# Reading a nanobody interface with Veg protein, one substitution at a time

The target, Veg protein from Bacillota: MPDYNAIGEIKDSLEQCVGKKIKLKANGGRKKVIEKEGILENTYPSLFIIRVDESSFSQRFTFNYADVLTKTVELTLIDDKQWNLAAK

The starting nanobody binder, numbered sequentially along its chain: DVQLQESGGGLVQAGGSLRLSCAASGSISSMFGVGWWRQAPGKEREFVARIYSGGIIDLADSVKGRFTISIDSAENTLALQMNRLKPEDTAVYYCFALSDGLYWGQGTQVTVSS

Predicted structure:
């Protein structure tokens, strides 16, 4: 059973990062790895959406928060200059 | 994998202050969120404080006005300044960080005596 506090913490932490650039690494099975850069487009009660913009279209990837807990998807924040100002 | 290590816990009288620190092996500026949860004996873990990427701060109602959360980016540490401590604040305090996954420290005991 998922750790309720852990799922809730993942959701709460991601909610304030909507609009930020992220690197997405998703494990689709043996030797099937998706690595993309995109935007955390939205969060919803049970899922979140990453938008990856291509030159002529956008792809959207949907994940549950448990996917982060199990590292089925690994997210890396790549747009966070505000951290340094806020920490002071 | 991110390693987190809490320090600064201890015994303090009610009304007193403590400052907890959490050292991280990964850059805190690259994380989605960092913060603190606590667990009192026989209770479920309780959210205490969080800083989101971008510096927005969220505090549990029970600690607003008494606790301050901050990051020292030069030292790559997260801090929790706890003032006007009450016996109800007695708990093990756990640091967390959300980066490529969710990581927890091992906890530091805070005991507030009457």
């Amino acid at each position: 059973m998922p750790d309720y506090n852990a799922i809730g913490e993942i959701k709460d932490s991601l909610e304030q990062c909507v609009g930020k650039k992220i690197k997405l690494k998703a494990n689709g099975g043996r030797k099937k790895v998706i690595e993309k850069e995109g935007i955390l487009e939205n969060t919803y009660p049970s899922l979140f959406i990453i938008r990856v913009d291509e030159s002529s279209f956008s792809q959207r990837f949907t994940f549950n928060y448990a996917d982060v807990l199990t590292k089925t998807v690994e997210l890396t924040l790549i747009d966070d200059k505000q951290w340094n100002l806020a920490a002071k | 994998d991110v390693q987190l290590q809490e320090s600064g816990g201890g015994l303090v009288q009610a009304g007193g202050s403590l400052r907890l620190s959490c050292a991280a092996s990964g850059s805190i500026s690259s994380m989605f969120g960092v913060g603190w949860w606590r667990q009192a004996p026989g209770k479920e873990r309780e959210f205490v404080a969080r800083i989101y990427s971008g510096g927005i701060i969220d505090l549990a109602d029970s600690v607003k006005g008494r606790f301050t959360i901050s990051i020292d980016s030069a030292e790559n540490t997260l801090a929790l300044q706890m003032n006007r401590l009450k016996p109800e604040d007695t708990a093990v305090y756990y640091c967390f960080a959300l980066s490529d996954g969710l990581y927890w420290g091992q906890g530091t005991q805070v005991t507030v005596s009457s």

All structures and binding effects described here were computed, and none was measured.

## 1. Phenylalanine in place of Ser30

Ser30, in the binder's CDR1 loop, only grazed the target's Leu77. Phenylalanine was predicted to strengthen binding and was carried forward. Phe30 lay against the target's Thr76 and Gln82, with a backbone hydrogen bond to Gln82. The ring may have filled unused space, although the binder also shifted, gaining contacts with the target's Asn84 and Leu85 and losing Asp1's salt bridge to the target's Lys71.

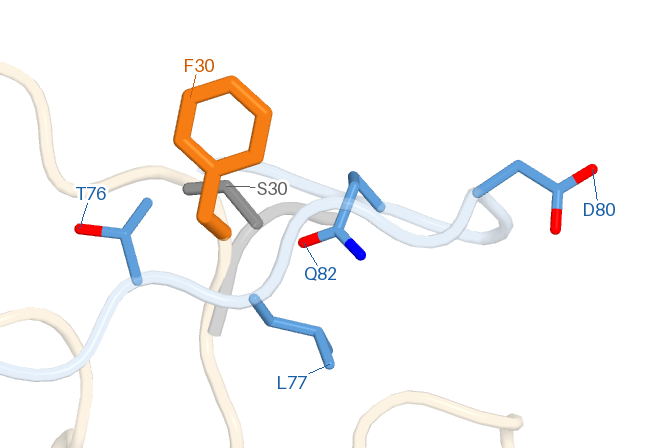
Phenylalanine (orange) in place of Ser30 (gray), with target residues Thr76, Leu77, Asp80 and Gln82 in blue. Throughout, dashed lines are the polar contacts of just the one model drawn; the text follows the consensus of the predictions, so the two can differ.

## 2. Leucine in place of Phe96

In CDR3, Phe96 rested against the target's Glu9. Leucine came out behind in the prediction and was dropped. It still touched Glu9, while several CDR1 contacts rearranged. A broad ring may cover this part of the helix better, but the contacts gave no clear explanation.

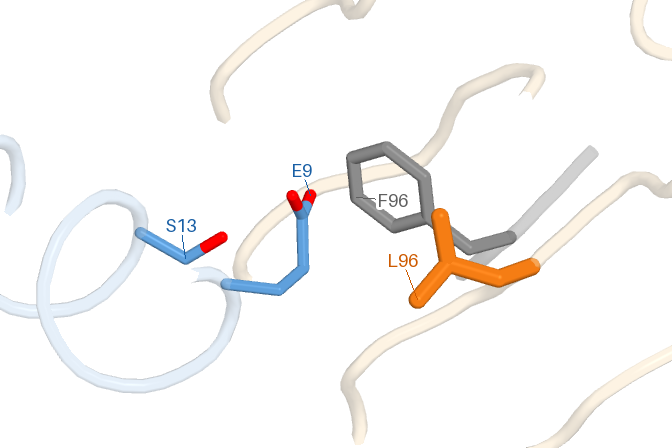
Leucine in place of Phe96, near the target's Glu9 and Ser13.

## 3. Valine in place of Ile51

Ile51, in CDR2, leaned on the target's Trp83. The substitution was predicted to be neutral, so isoleucine stayed. Valine, one carbon shorter, hardly reached Trp83, suggesting that this particular contact contributed little.

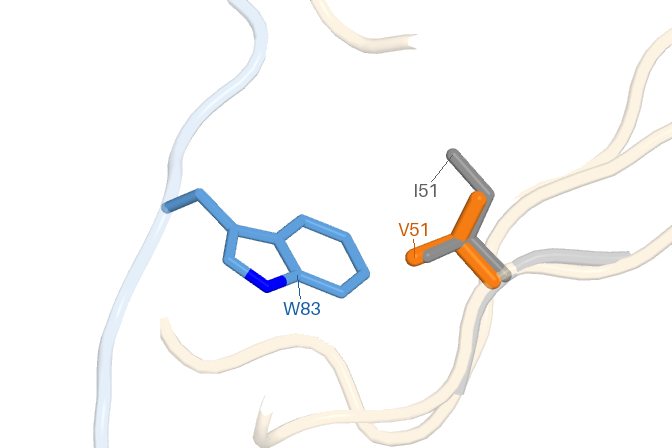
Valine in place of Ile51, beside the target's Trp83.

## 4. Valine in place of Ile28

Ile28 of CDR1 shared a backbone-to-backbone hydrogen bond with the target's Leu85. Predicted affinity was essentially unchanged with valine, which was not kept. The bond survived, as one made entirely of main-chain atoms often does when a side chain is trimmed.

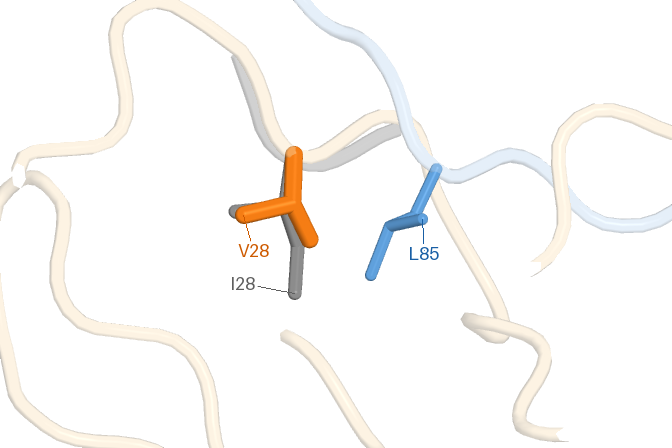
Valine in place of Ile28, beside the target's Leu85.

## 5. Arginine in place of Ser99

Ser99, in CDR3, made only glancing contact with the target's Leu75. Arginine came out level in the prediction and was not adopted. It scarcely met Leu75 either, and its charge found no partner. Elsewhere, Asp1 regained its salt bridge while CDR1 lost contacts with the target's Asn84 and Leu85.

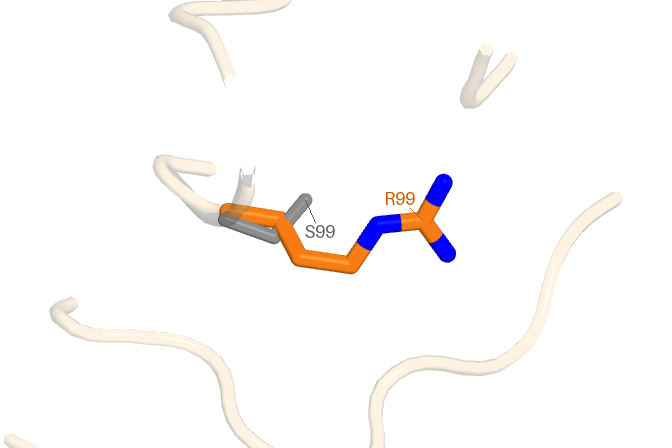
Arginine in place of Ser99, with no target residue close enough to be drawn.

## 6. Alanine in place of Asp100

Asp100 of CDR3 sat near the target's Glu74, a like charge. Alanine was expected to reduce affinity, so aspartate remained. Ala100 touched Glu74 and formed a backbone hydrogen bond with the target's Leu75, but the binder shifted and lost contacts with the target's Thr76 and Leu85. Any relief from repulsion was apparently outweighed, perhaps because aspartate helped position the loop near the target's Lys71.

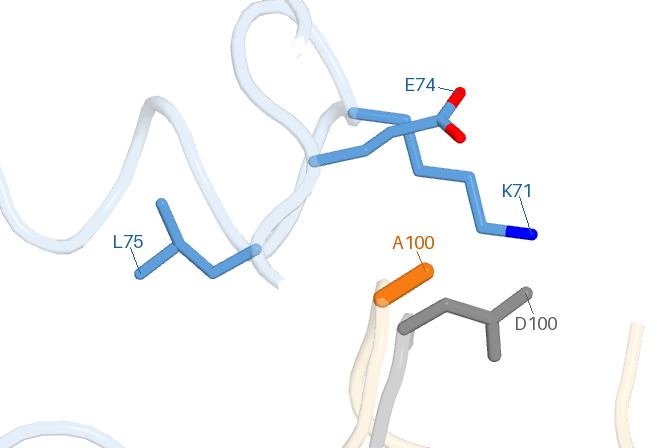
Alanine in place of Asp100, with the target's Lys71, Glu74 and Leu75.

## 7. Glutamine in place of Ser53

In CDR2, Ser53 was hydrogen-bonded to the target's Lys20. The substitution was predicted to be deleterious and was discarded. Gln53 lay against the target's Leu77 and Trp83 without making that bond. Trading a short polar contact for a flexible amide beside nonpolar groups may have been unfavorable.

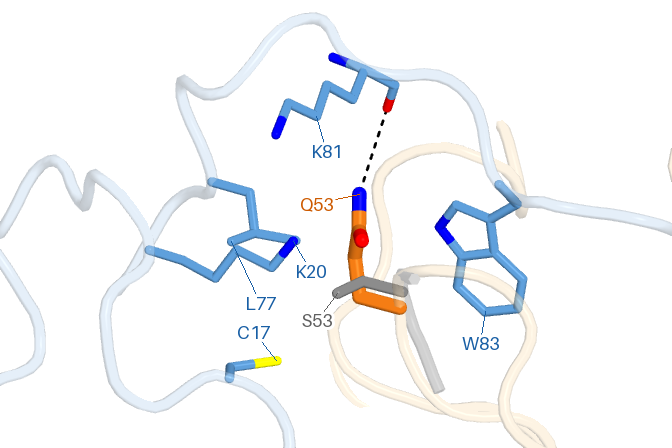
Glutamine in place of Ser53, among the target's Cys17, Lys20, Leu77, Lys81 and Trp83.

## 8. Glutamate in place of Tyr52

Tyr52, also in CDR2, lay across Ser13 and Gln16 on a target helix. Glutamate was predicted to weaken binding greatly and was rejected. The complex could not be modelled reliably, so no new contacts could be read. One plausible cause was the negative charge introduced near the target's Asp12.

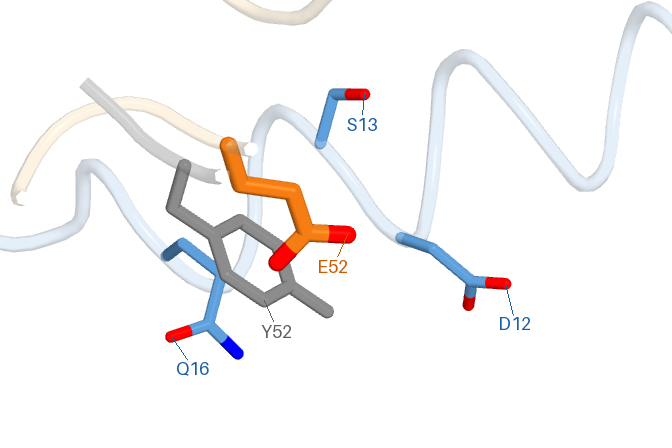
Glutamate in place of Tyr52, near the target's Asp12, Ser13 and Gln16.

## 9. Serine in place of Leu98

Leu98 of CDR3 made a hydrophobic contact with the target's Ile10. Serine came out far behind in the prediction, and leucine stayed. The binder's placement became too uncertain to interpret. A small polar side chain probably could not cover the nonpolar surface that leucine had buried.

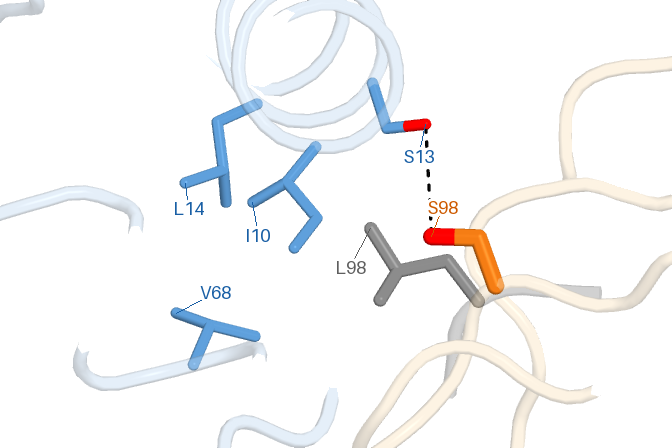
Serine in place of Leu98, with the target's Ile10, Ser13, Leu14 and Val68.

## 10. Leucine in place of Ser99

The binder's Ser99 only brushed the target's Leu75. Leucine was predicted to be neutral and was left out. It came no nearer to a real contact, while CDR1 lost contacts with the target's Thr76 and Leu85. With charged and hydrophobic replacements faring alike, this side chain seemed to lie outside the working interface.

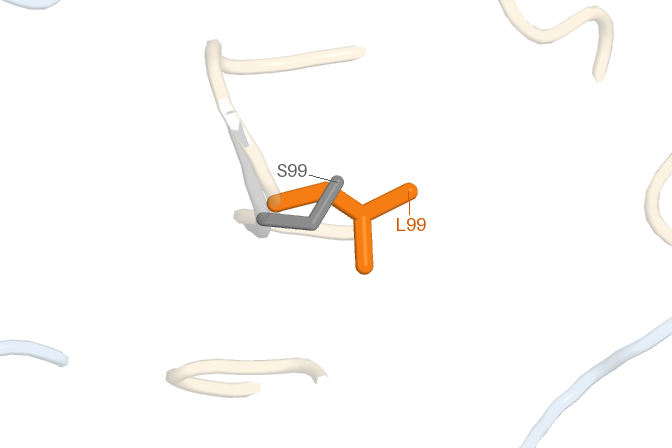
Leucine in place of Ser99, with no target residue near enough to appear.

## 11. Alanine in place of Gly33

Gly33, in CDR1, was barely in contact with the target's Ser13. Alanine was expected to enhance affinity and joined Phe30 in the best design so far. Its methyl group settled against Ser13 and the binder shifted. Tyr52 now touched the target's Asp12 and hydrogen-bonded to its backbone, and Asp1 again paired with the target's Lys71, while contacts with the target's Thr76 and Leu85 were lost. Filling a small gap, and perhaps stiffening the loop, may have seated the binder better on the helix.

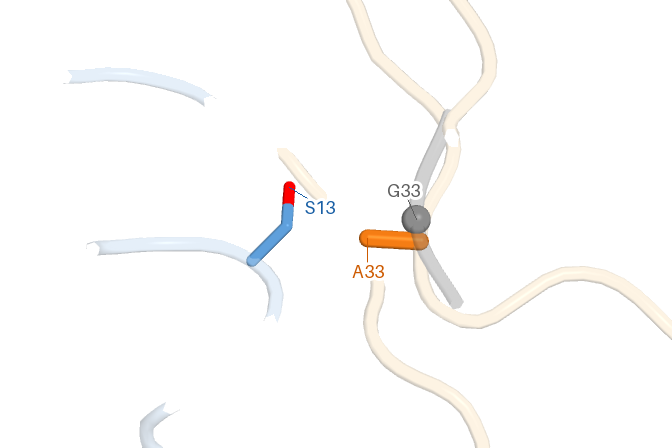
Alanine in place of Gly33, beside the target's Ser13.

## 12. Phenylalanine in place of Asp100

The binder's Asp100 now formed a salt bridge with the target's Lys71, while remaining close to Glu74. Phenylalanine was predicted to weaken binding and was not retained. It made a backbone hydrogen bond with the target's Leu75 but lost the bridge. Since small and large nonpolar residues had both fallen short, the acidic group seemed useful despite its like-charged neighbor.

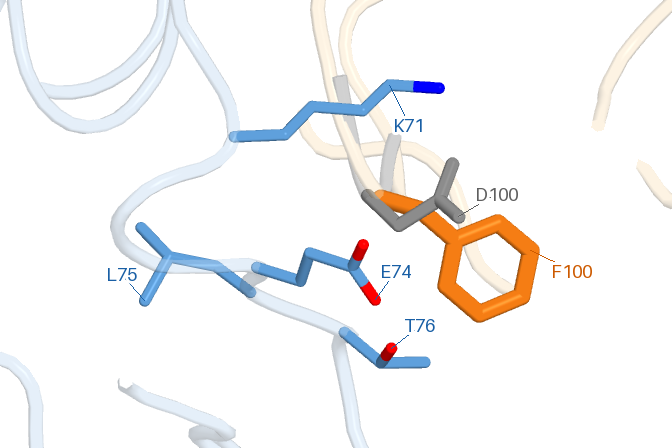
Phenylalanine in place of Asp100, with the target's Lys71, Glu74, Leu75 and Thr76.

## 13. Phenylalanine in place of Tyr52

The binder's Tyr52 touched the target's Asp12, Ser13 and Gln16 and hydrogen-bonded to the Asp12 backbone. The prediction put phenylalanine behind, and it was dropped. The ring kept Ser13 and Gln16 but lost Asp12, and the binder's Leu98 and Leu102 each lost a helix contact. Removing the hydroxyl probably left the ring's bulk without the bond that had compensated for it.

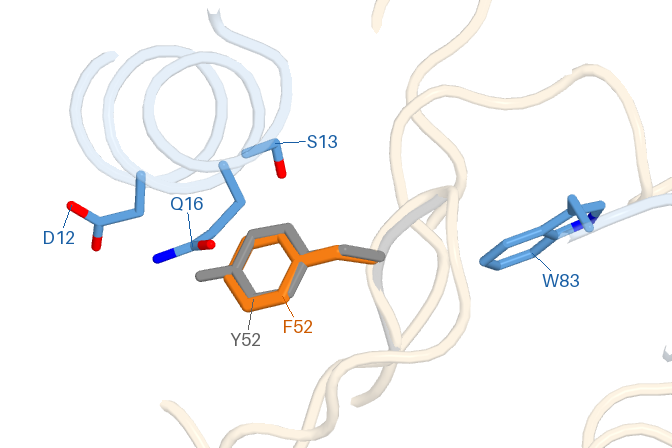
Phenylalanine in place of Tyr52, with the target's Asp12, Ser13, Gln16 and Trp83.

## 14. Histidine in place of Ser53

The binder's Ser53 now rested against the target's Lys20 and Trp83. Histidine left predicted affinity about the same and was not kept. Like glutamine, it touched the target's Leu77 and Trp83, so those contacts could not explain their different outcomes. Its flat ring may have fitted better, or serine, no longer hydrogen-bonded to Lys20, had less to lose.

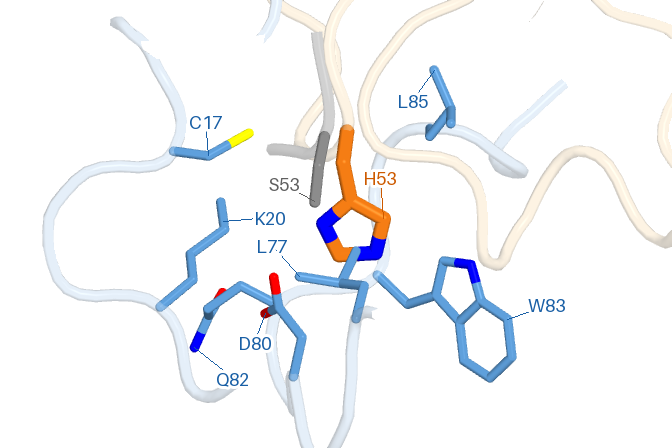
Histidine in place of Ser53, among target residues including Lys20, Leu77, Asp80 and Trp83.

## 15. Alanine in place of Tyr52

The binder's Tyr52 still spanned the target's Asp12, Ser13 and Gln16, with its hydrogen bond intact. Alanine was predicted to be beneficial and was carried forward. Ala52 touched only Gln16, but the binder's Arg50 now reached Ser13 and its Ile56 reached Gln16, while Leu98 lost Ser13. Removing the ring may have let neighboring residues approach the helix. Phenylalanine had offered no such room, and glutamate had brought an unwelcome charge.

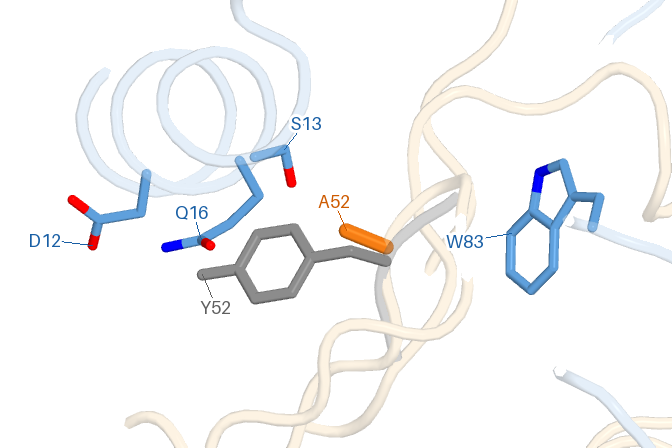
Alanine in place of Tyr52, with the target's Asp12, Ser13, Gln16 and Trp83.

## 16. Isoleucine in place of Phe32

Phe32 of CDR1 nestled among the target's Leu14, Cys17, Ile22, Leu75, Thr76 and Leu77. Isoleucine was expected to reduce affinity, so phenylalanine stayed. Ile32 reached only Ser13, Leu14 and Leu75 on the target, and the binder shifted. The smaller, branched side chain probably underfilled this largely hydrophobic pocket between helix and strands.

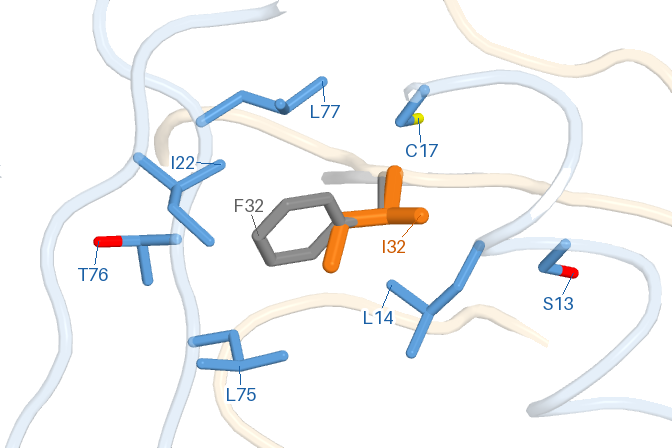
Isoleucine in place of Phe32, among target residues including Leu14, Cys17, Ile22, Leu75 and Leu77.

## The final design and what the target wants

The best design overall carried Phe30, Ala33 and Ala52: DVQLQESGGGLVQAGGSLRLSCAASGSISFMFAVGWWRQAPGKEREFVARIASGGIIDLADSVKGRFTISIDSAENTLALQMNRLKPEDTAVYYCFALSDGLYWGQGTQVTVSS

It came out far ahead of the starting nanobody in the prediction, with a confidently modelled interface.

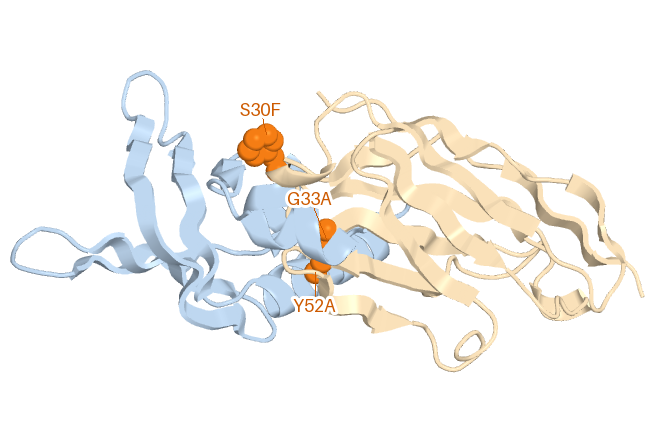
The final complex, with the target pale blue, the binder pale orange and the substituted side chains as orange spheres.

The predictions favored two hydrophobic anchors on the binder: an aromatic ring at position 32 for the pocket around the target's Leu14, Ile22 and Leu75, and leucine at 98 against the target's Ile10 and Leu14. Phenylalanine was also preferred at 96, over the target's Glu9, and at 30, although Phe30 had no clear contact in the final model. Facing the target's Ser13 and Gln16, small nonpolar alanines did best at 33 and 52.

Charge pairing favored keeping the binder's Asp100 opposite the target's Lys71. The binder's Arg50 bridged to the target's Glu9 and Asp12, and several CDR1 and CDR2 residues gathered around the target's Trp83, but Arg50 and most of that cluster's side chains went untested. The substitutions tried at binder positions 28, 51 and 99 made little difference, and enlarging 53 brought no gain.

The predictions argued most strongly against an acidic residue at binder position 52 and a small polar one at 98. They also disfavored aliphatic replacements for the rings at 32 and 96, nonpolar residues at 100, glutamine at 53, and a ring without its hydroxyl at 52.